The binder, an antibody Fv, covers a largely helical surface of a BolA/IbaG family iron-sulfur metabolism protein from Pseudomonadota, reaching onto neighbouring loops and a strand. All structures and outcomes here are computed predictions, and none comes from an assay.

Target sequence: MIADEMQERLRELQPSRLEIIDESEGHRGHGGWREGGETHFRIVIASPQFAGLGRVAQHRLVHRTLGDIVPRIHALALELAES

Starting design, the first reference: VH: DVQLQESGPSLVKPSQTLSLTCSVTGDSSRSLAWSWIRKFPGNRLEYMGYVNPLDRPLYNPSLKSRISITRDTSKNQYYLDLNSVTTEDTATYYCANLTLKYWGQGTLVTVSA VL: DIVLTQSPATLSVTPGNSVSLSCRASQSINNNLHWYQQKSHESPRLLIKYASERLSGIPSRFRGRGRGTRFRLSINSVETEDFGMYFCQQFSKFPSTFGGGTKLEIK

The predicted pose of the binder on its target:
Amino acid sequence: MIADEMQERLRELQPSRLEIIDESEGHRGHGGWREGGETHFRIVIASPQFAGLGRVAQHRLVHRTLGDIVPRIHALALELAES
Amino acid sequence: DVQLQESGPSLVKPSQTLSLTCSVTGDSSRSLAWSWIRKFPGNRLEYMGYVNPLDRPLYNPSLKSRISITRDTSKNQYYLDLNSVTTEDTATYYCANLTLKYWGQGTLVTVSA
Amino acid sequence: DIVLTQSPATLSVTPGNSVSLSCRASQSINNNLHWYQQKSHESPRLLIKYASERLSGIPSRFRGRGRGTRFRLSINSVETEDFGMYFCQQFSKFPSTFGGGTKLEIK
Repeated sequence: MIADEMQERLRELQPSRLEIIDESEGHRGHGGWREGGETHFRIVIASPQFAGLGRVAQHRLVHRTLGDIVPRIHALALELAES
Repeated sequence: DVQLQESGPSLVKPSQTLSLTCSVTGDSSRSLAWSWIRKFPGNRLEYMGYVNPLDRPLYNPSLKSRISITRDTSKNQYYLDLNSVTTEDTATYYCANLTLKYWGQGTLVTVSA
Repeated sequence: DIVLTQSPATLSVTPGNSVSLSCRASQSINNNLHWYQQKSHESPRLLIKYASERLSGIPSRFRGRGRGTRFRLSINSVETEDFGMYFCQQFSKFPSTFGGGTKLEIK
């Protein structure tokens, strides 16, 4: 499952809060949607290791952490927090 | 698996800079940031700081003006510099990954005149 | 900084008996706490992550529980290899901090 792979990678940031939500069903019939899900994700992540980073740097760090998972899905929404 | 090994001097004089190297071998592709931790006489552990893959460090405020953590990705090495040391900096120094799952064996650094 | 208070400082036990180690946080850290074992002349070994998740290869006699400010590590039927230092660590707020440790020793 892509969500399990995401969780494993994102735990390398030692998050204090991590939620990975497959929102694919809400996009049924839209571009990029595929039956079976795993196309549209929302990630809520809080990590104290984001302290001292600006919002752009926090996004880059998350995207770097997810790496080659990102092109395997259609859409990703991030909600970032320090705690 | 990932292996970490600290190296550097075991004795440093007061007012000098303590400089240590962490060498990382094995499969480190999943590790994103590297930390330094020290253990004082009496078993008190202190998290010193880390450096992430964007070369952005975050330091314990207690050390902010004295500490530098950097990396050389071509050598898979990470460095600790601690300036203006005193005898209170005598400790065993460990490198570790961000989640503190993988630790080096530790190196004792004594600060003494 | 978030202060972690471990008790007792020393715990003497006969192998085969069970023990429980305490870690209390100065403010809520939800489940953002790890437990480590450190034997003499070794580096710390991560046992339990996120208060209750045993790492692969850690014996089932180790069990973590707790949330908020009160955490415990239980060792059911202590074995001779279990003696050593145990530390808790919070990562809810930077800087991460450690408890002062509990020494588990043979009675």

Numbering is sequential along each chain, not by an antibody convention.

## Step 1: VL Y50I+F91V

VL Y50 lies against target R11 and hydrogen-bonds to the backbone of P15, while VL F91 touches target Q14. The predicted effect is strongly negative. No reliable pose emerges. Removing both rings may strip support from this edge, though neither substitution can be singled out.

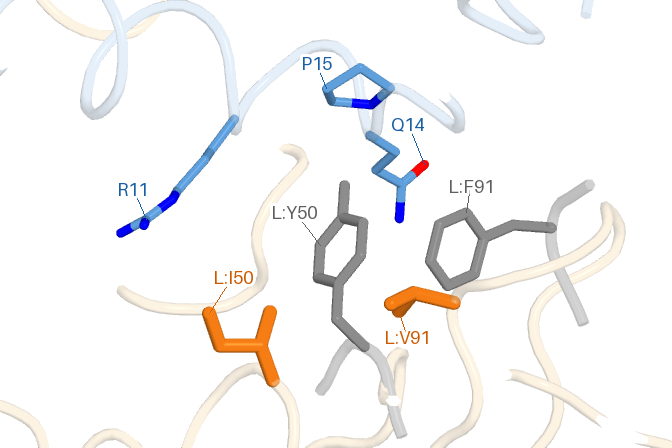
VL Y50I+F91V with target R11, Q14 and P15; old side chains are gray, new ones orange and target residues blue. In every panel, a dashed line is a polar contact in that particular model; the text goes by what most predictions agree on, which may be fewer bonds.

## Step 2: VH L98G + VL K49Y

VH L98 contacts target L13 and Q49, and VL K49 sits near the like-charged target R11. The predicted effect is positive, and the pair enters the reference. The VH G98 backbone hydrogen-bonds to target E12 and Q14, VH A33 gains a backbone bond to E12, and VL Y49 rests against R11. Closer backbone approach and relief of repulsion could both contribute.

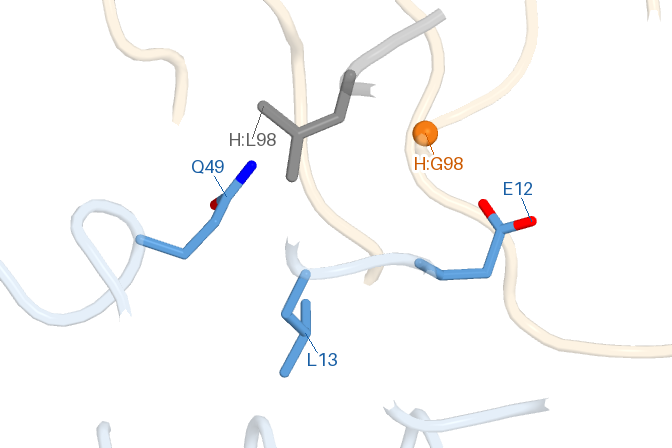
VH L98G with target E12, L13 and Q49.

## Step 3: VH L32I+L54I+T99N + VL S92R

VH L32 touches target E12, VH L54 covers target R60, L61 and R64, VH T99 meets target R11 and E12, and VL S92 grazes target S16. Together the substitutions have a neutral predicted effect. VH I54 loses R60 and VH N99 loses E12, while the other two keep their partners, apparently preserving enough of the interface.

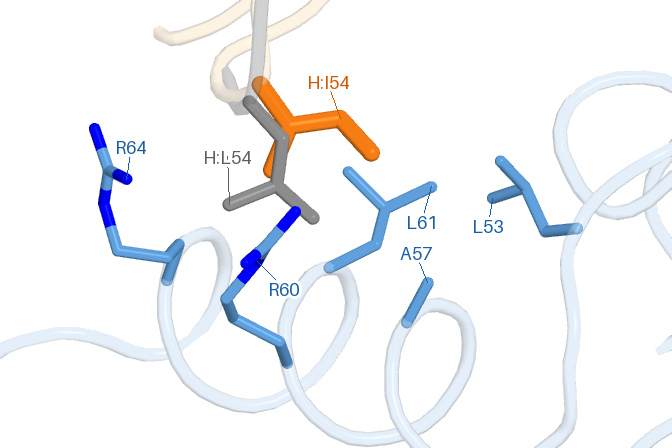
VH L54I with target R60, L61 and R64.

## Step 4: VH A33G

VH A33 makes a backbone hydrogen bond to target E12. Here the predicted effect is negative. Glycine only skims E12, and VH N52 loses target Q49. Since glycine can form the same bond, the cause may be a loosened loop in this setting.

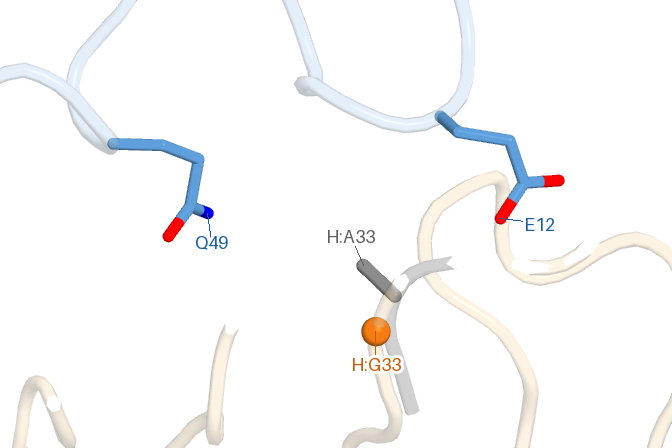
VH A33G with target E12 and Q49.

## Step 5: VH N97R

VH N97 hydrogen-bonds to target E12. Arginine has a strongly negative predicted effect. It forms a salt bridge with E12, but the VH A33 backbone bond to that residue disappears, as does a bridge from VH R30 to target E8. The long side chain probably disrupts the close fit around E12.

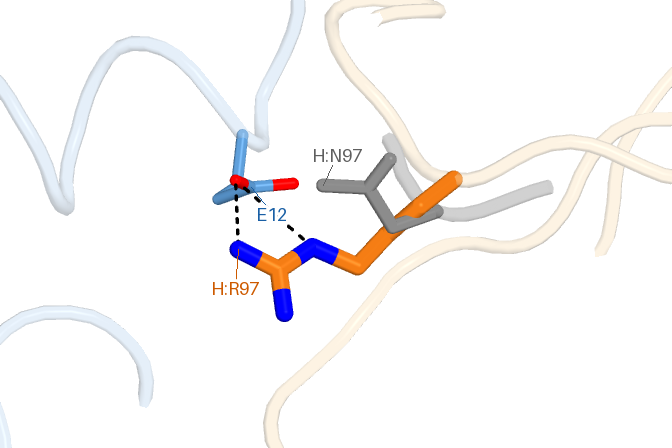
VH N97R with target E12.

## Step 6: VL S92D

VL S92 brushes target S16. The predicted effect is neutral. Aspartate makes equally little contact, as arginine did, suggesting a position too peripheral for charge to matter.

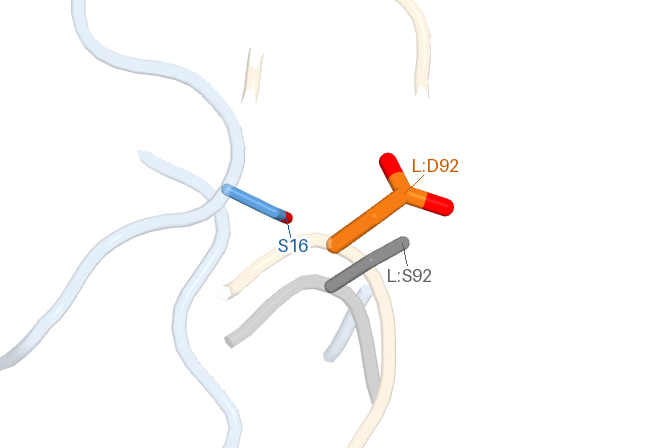
VL S92D with target S16.

## Step 7: VH S31T+L58G+T99S + VL F91L

VH S31 has no stable partner, VH L58 touches target P48, VH T99 meets target R11 and E12, and VL F91 lies against target P15. With a positive predicted effect, all four are carried forward. VH T31 reaches T65 on the target, VH S99 hydrogen-bonds to E12, VL L91 touches Q14, and VH G58 loses contact. VH K101 also gains a salt bridge to target E8. The added polar contacts may help, but no substitution can claim the credit.

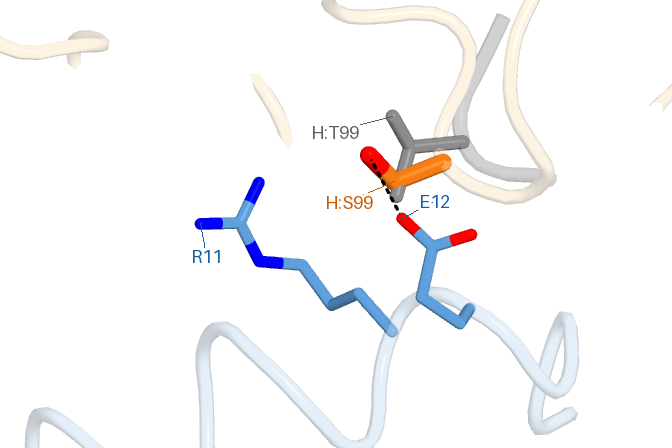
VH T99S with target R11 and E12.

## Step 8: VH T31S+P53V+R56A + VL S96Y

VH T31 touches target T65, VH P53 meets target L61 and R64, VH R56 lies on target L53, and VL S96 has no steady partner. The net predicted effect is neutral. The VH positions give up T65, L61 and L53, whereas VL Y96 contacts target Q14 and P48 and hydrogen-bonds to Q49. Gains and losses may cancel.

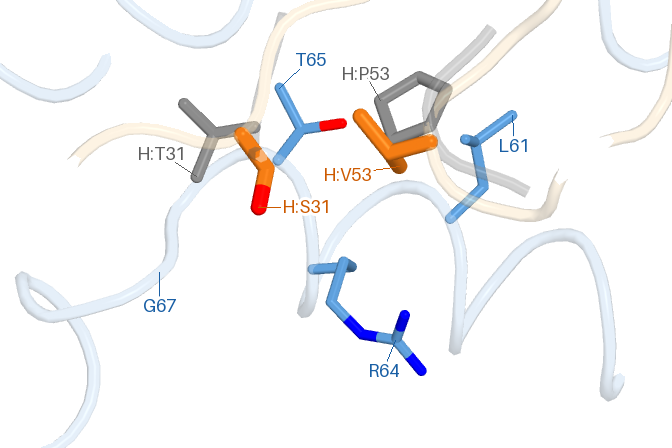
VH P53V+T31S with target L61, R64 and T65.

## Step 9: VH R56Y+S99T

VH R56 rests on target L53, while VH S99 touches target R11 and hydrogen-bonds to E12. The pair proves neutral in predicted effect. VH Y56 adds target A57, and VH T99 keeps only R11. Either the changes offset each other or neither matters much.

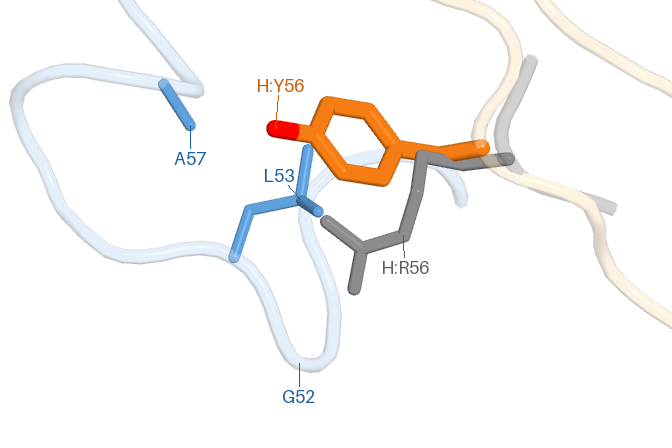
VH R56Y with target G52, L53 and A57.

## Step 10: VH P53L

VH P53 sits against target L61 and R64. The predicted effect is positive, and leucine joins the reference. It contacts target R64 and T65, and neighbouring VH L54 gains target A57. Longer than proline or valine, leucine probably covers more of this helix, including the hydrocarbon stem of R64.

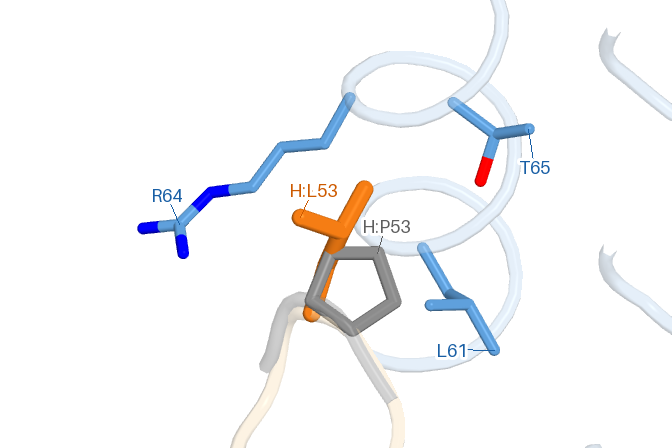
VH P53L with target L61, R64 and T65.

## Step 11: VH S29I

VH S29 makes no lasting target contact. For isoleucine, the predicted effect is negative. It has no partner either, but VH L32 loses its contact with target R9 and its backbone bond to E12, and VH A33 fits E12 less closely. The bulkier residue may reshape CDR-H1.

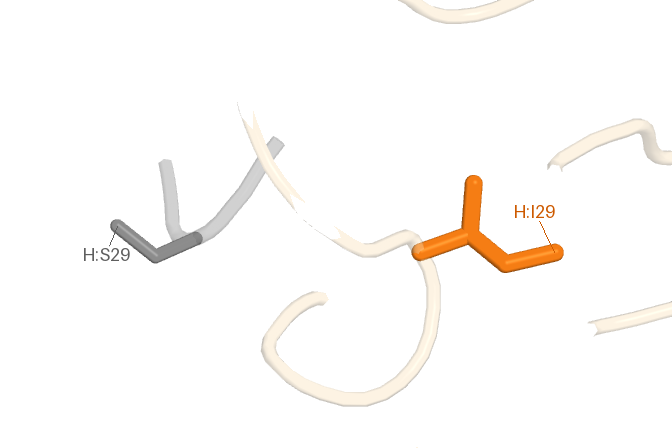
VH S29I, with the old binder laid onto the new pose and no target residue close enough to draw.

## Step 12: VH A33G

In the current reference, VH A33 both lies against target E12 and bonds to it through its backbone. This time the predicted effect is neutral. Glycine retains the hydrogen bond, unlike in step 4, suggesting that the bond matters more than the methyl group.

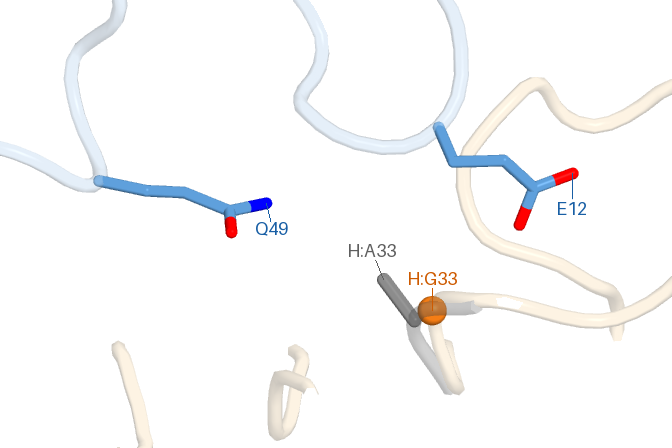
VH A33G with target E12 and Q49.

## Step 13: VL S96T

VL S96 has no consistent partner. The predicted effect is negligible. Threonine just reaches target Q14, probably too lightly to count.

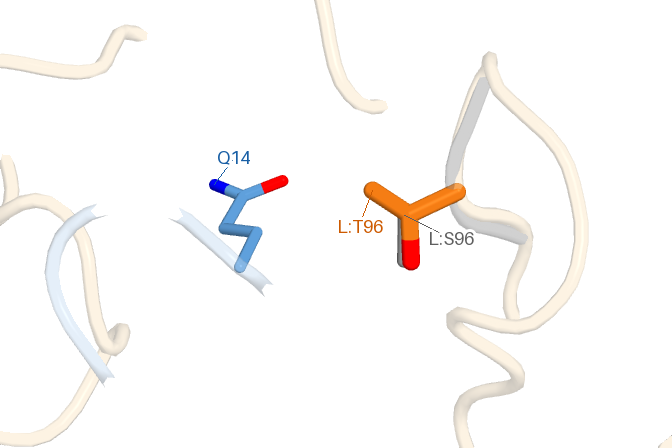
VL S96T with target Q14.

## Step 14: VL L55V

VL L55 grazes target R11. Shortening it has a neutral predicted effect. Valine loses that seemingly dispensable contact, and VL E53 forms a salt bridge with R11.

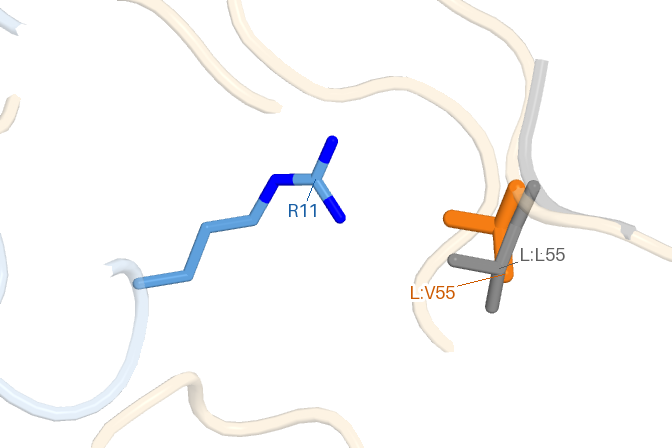
VL L55V with target R11.

## Step 15: VH R30Y+N52R+L54W + VL N32D

VH R30 skims target E8 and E12, VH N52 touches target L61, and VH L54 spans target A57, R60, L61 and R64. VL N32 hydrogen-bonds to the backbone of target S16. The predicted effect is large and negative. No dependable pose remains. Crowding at the helix or added positive charge near its arginines could be responsible, but the four substitutions cannot be separated.

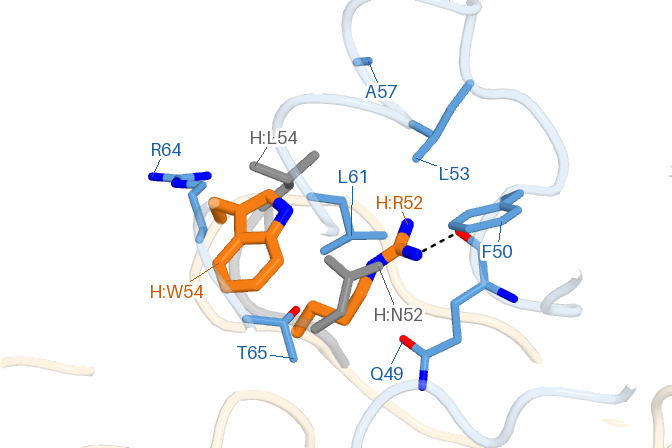
VH L54W+N52R with target A57, L61, R64 and T65.

## Step 16: VL L91E

VL L91 contacts target Q14. The predicted effect comes out neutral. Glutamate keeps Q14 and forms a salt bridge with target R11, but VH L32, A33 and N52 each lose a contact. Those losses, or the cost of shedding water from a charge, may absorb the gain.

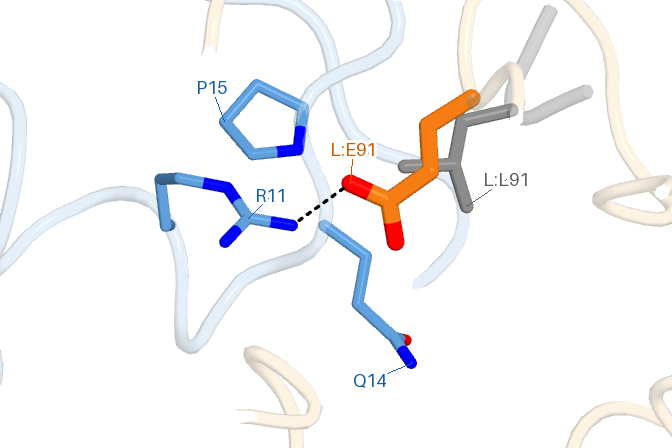
VL L91E with target R11, Q14 and P15.

## Step 17: VH G98E

The VH G98 backbone hydrogen-bonds to target E12 and Q14. Glutamate's predicted effect is sharply negative. No credible pose is found. It probably blocks the close backbone approach and, unlike the original leucine, also brings a like charge beside E12.

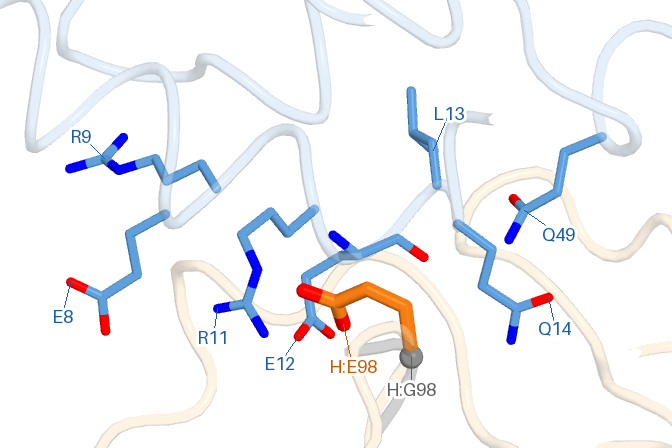
VH G98E laid onto the earlier design's pose, with target R11, E12, L13 and Q14.

## What the predictions favor

The best design is the reference from step 10, carrying VH S31T+P53L+L58G+L98G+T99S and VL K49Y+F91L. Its modelled interface is confident, and its predicted binding is far better than that of the start.

Final design: VH: DVQLQESGPSLVKPSQTLSLTCSVTGDSSRTLAWSWIRKFPGNRLEYMGYVNLLDRPGYNPSLKSRISITRDTSKNQYYLDLNSVTTEDTATYYCANGSLKYWGQGTLVTVSA VL: DIVLTQSPATLSVTPGNSVSLSCRASQSINNNLHWYQQKSHESPRLLIYYASERLSGIPSRFRGRGRGTRFRLSINSVETEDFGMYFCQQLSKFPSTFGGGTKLEIK

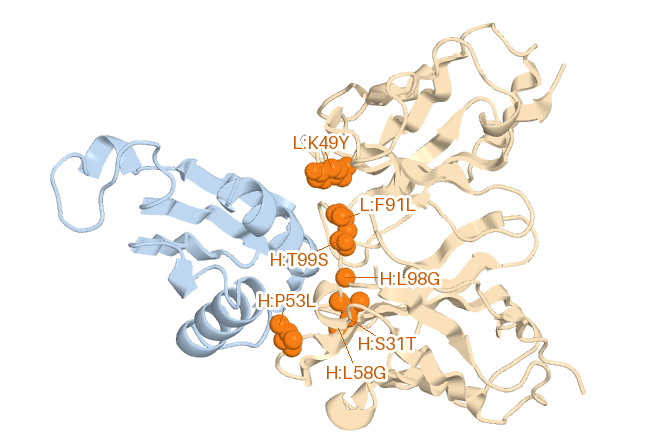
The whole final complex, with the target pale blue, the binder pale orange and side chains that differ from the start as orange spheres.

The predictions favor an interface centred on target E12, held by the backbones of VH L32, A33 and G98 and the small polar side chains of VH N97 and S99. Glycine suits VH 98, and alanine is the safer choice at VH 33. Leucines at VH 53 and 54 cover the target helix from A57 to T65. Target R11 accommodates tyrosine at VL 49, while VL N32 supplies an amide to the backbone of target S16.

VL 92 and 96 appear tolerant, and an added salt bridge guarantees no predicted gain. The changes to avoid are long charged residues at VH 97 or 98, bulk at VH 29, and the combinations in steps 1 and 15, which shrink both VL rings or enlarge several VH side chains at once.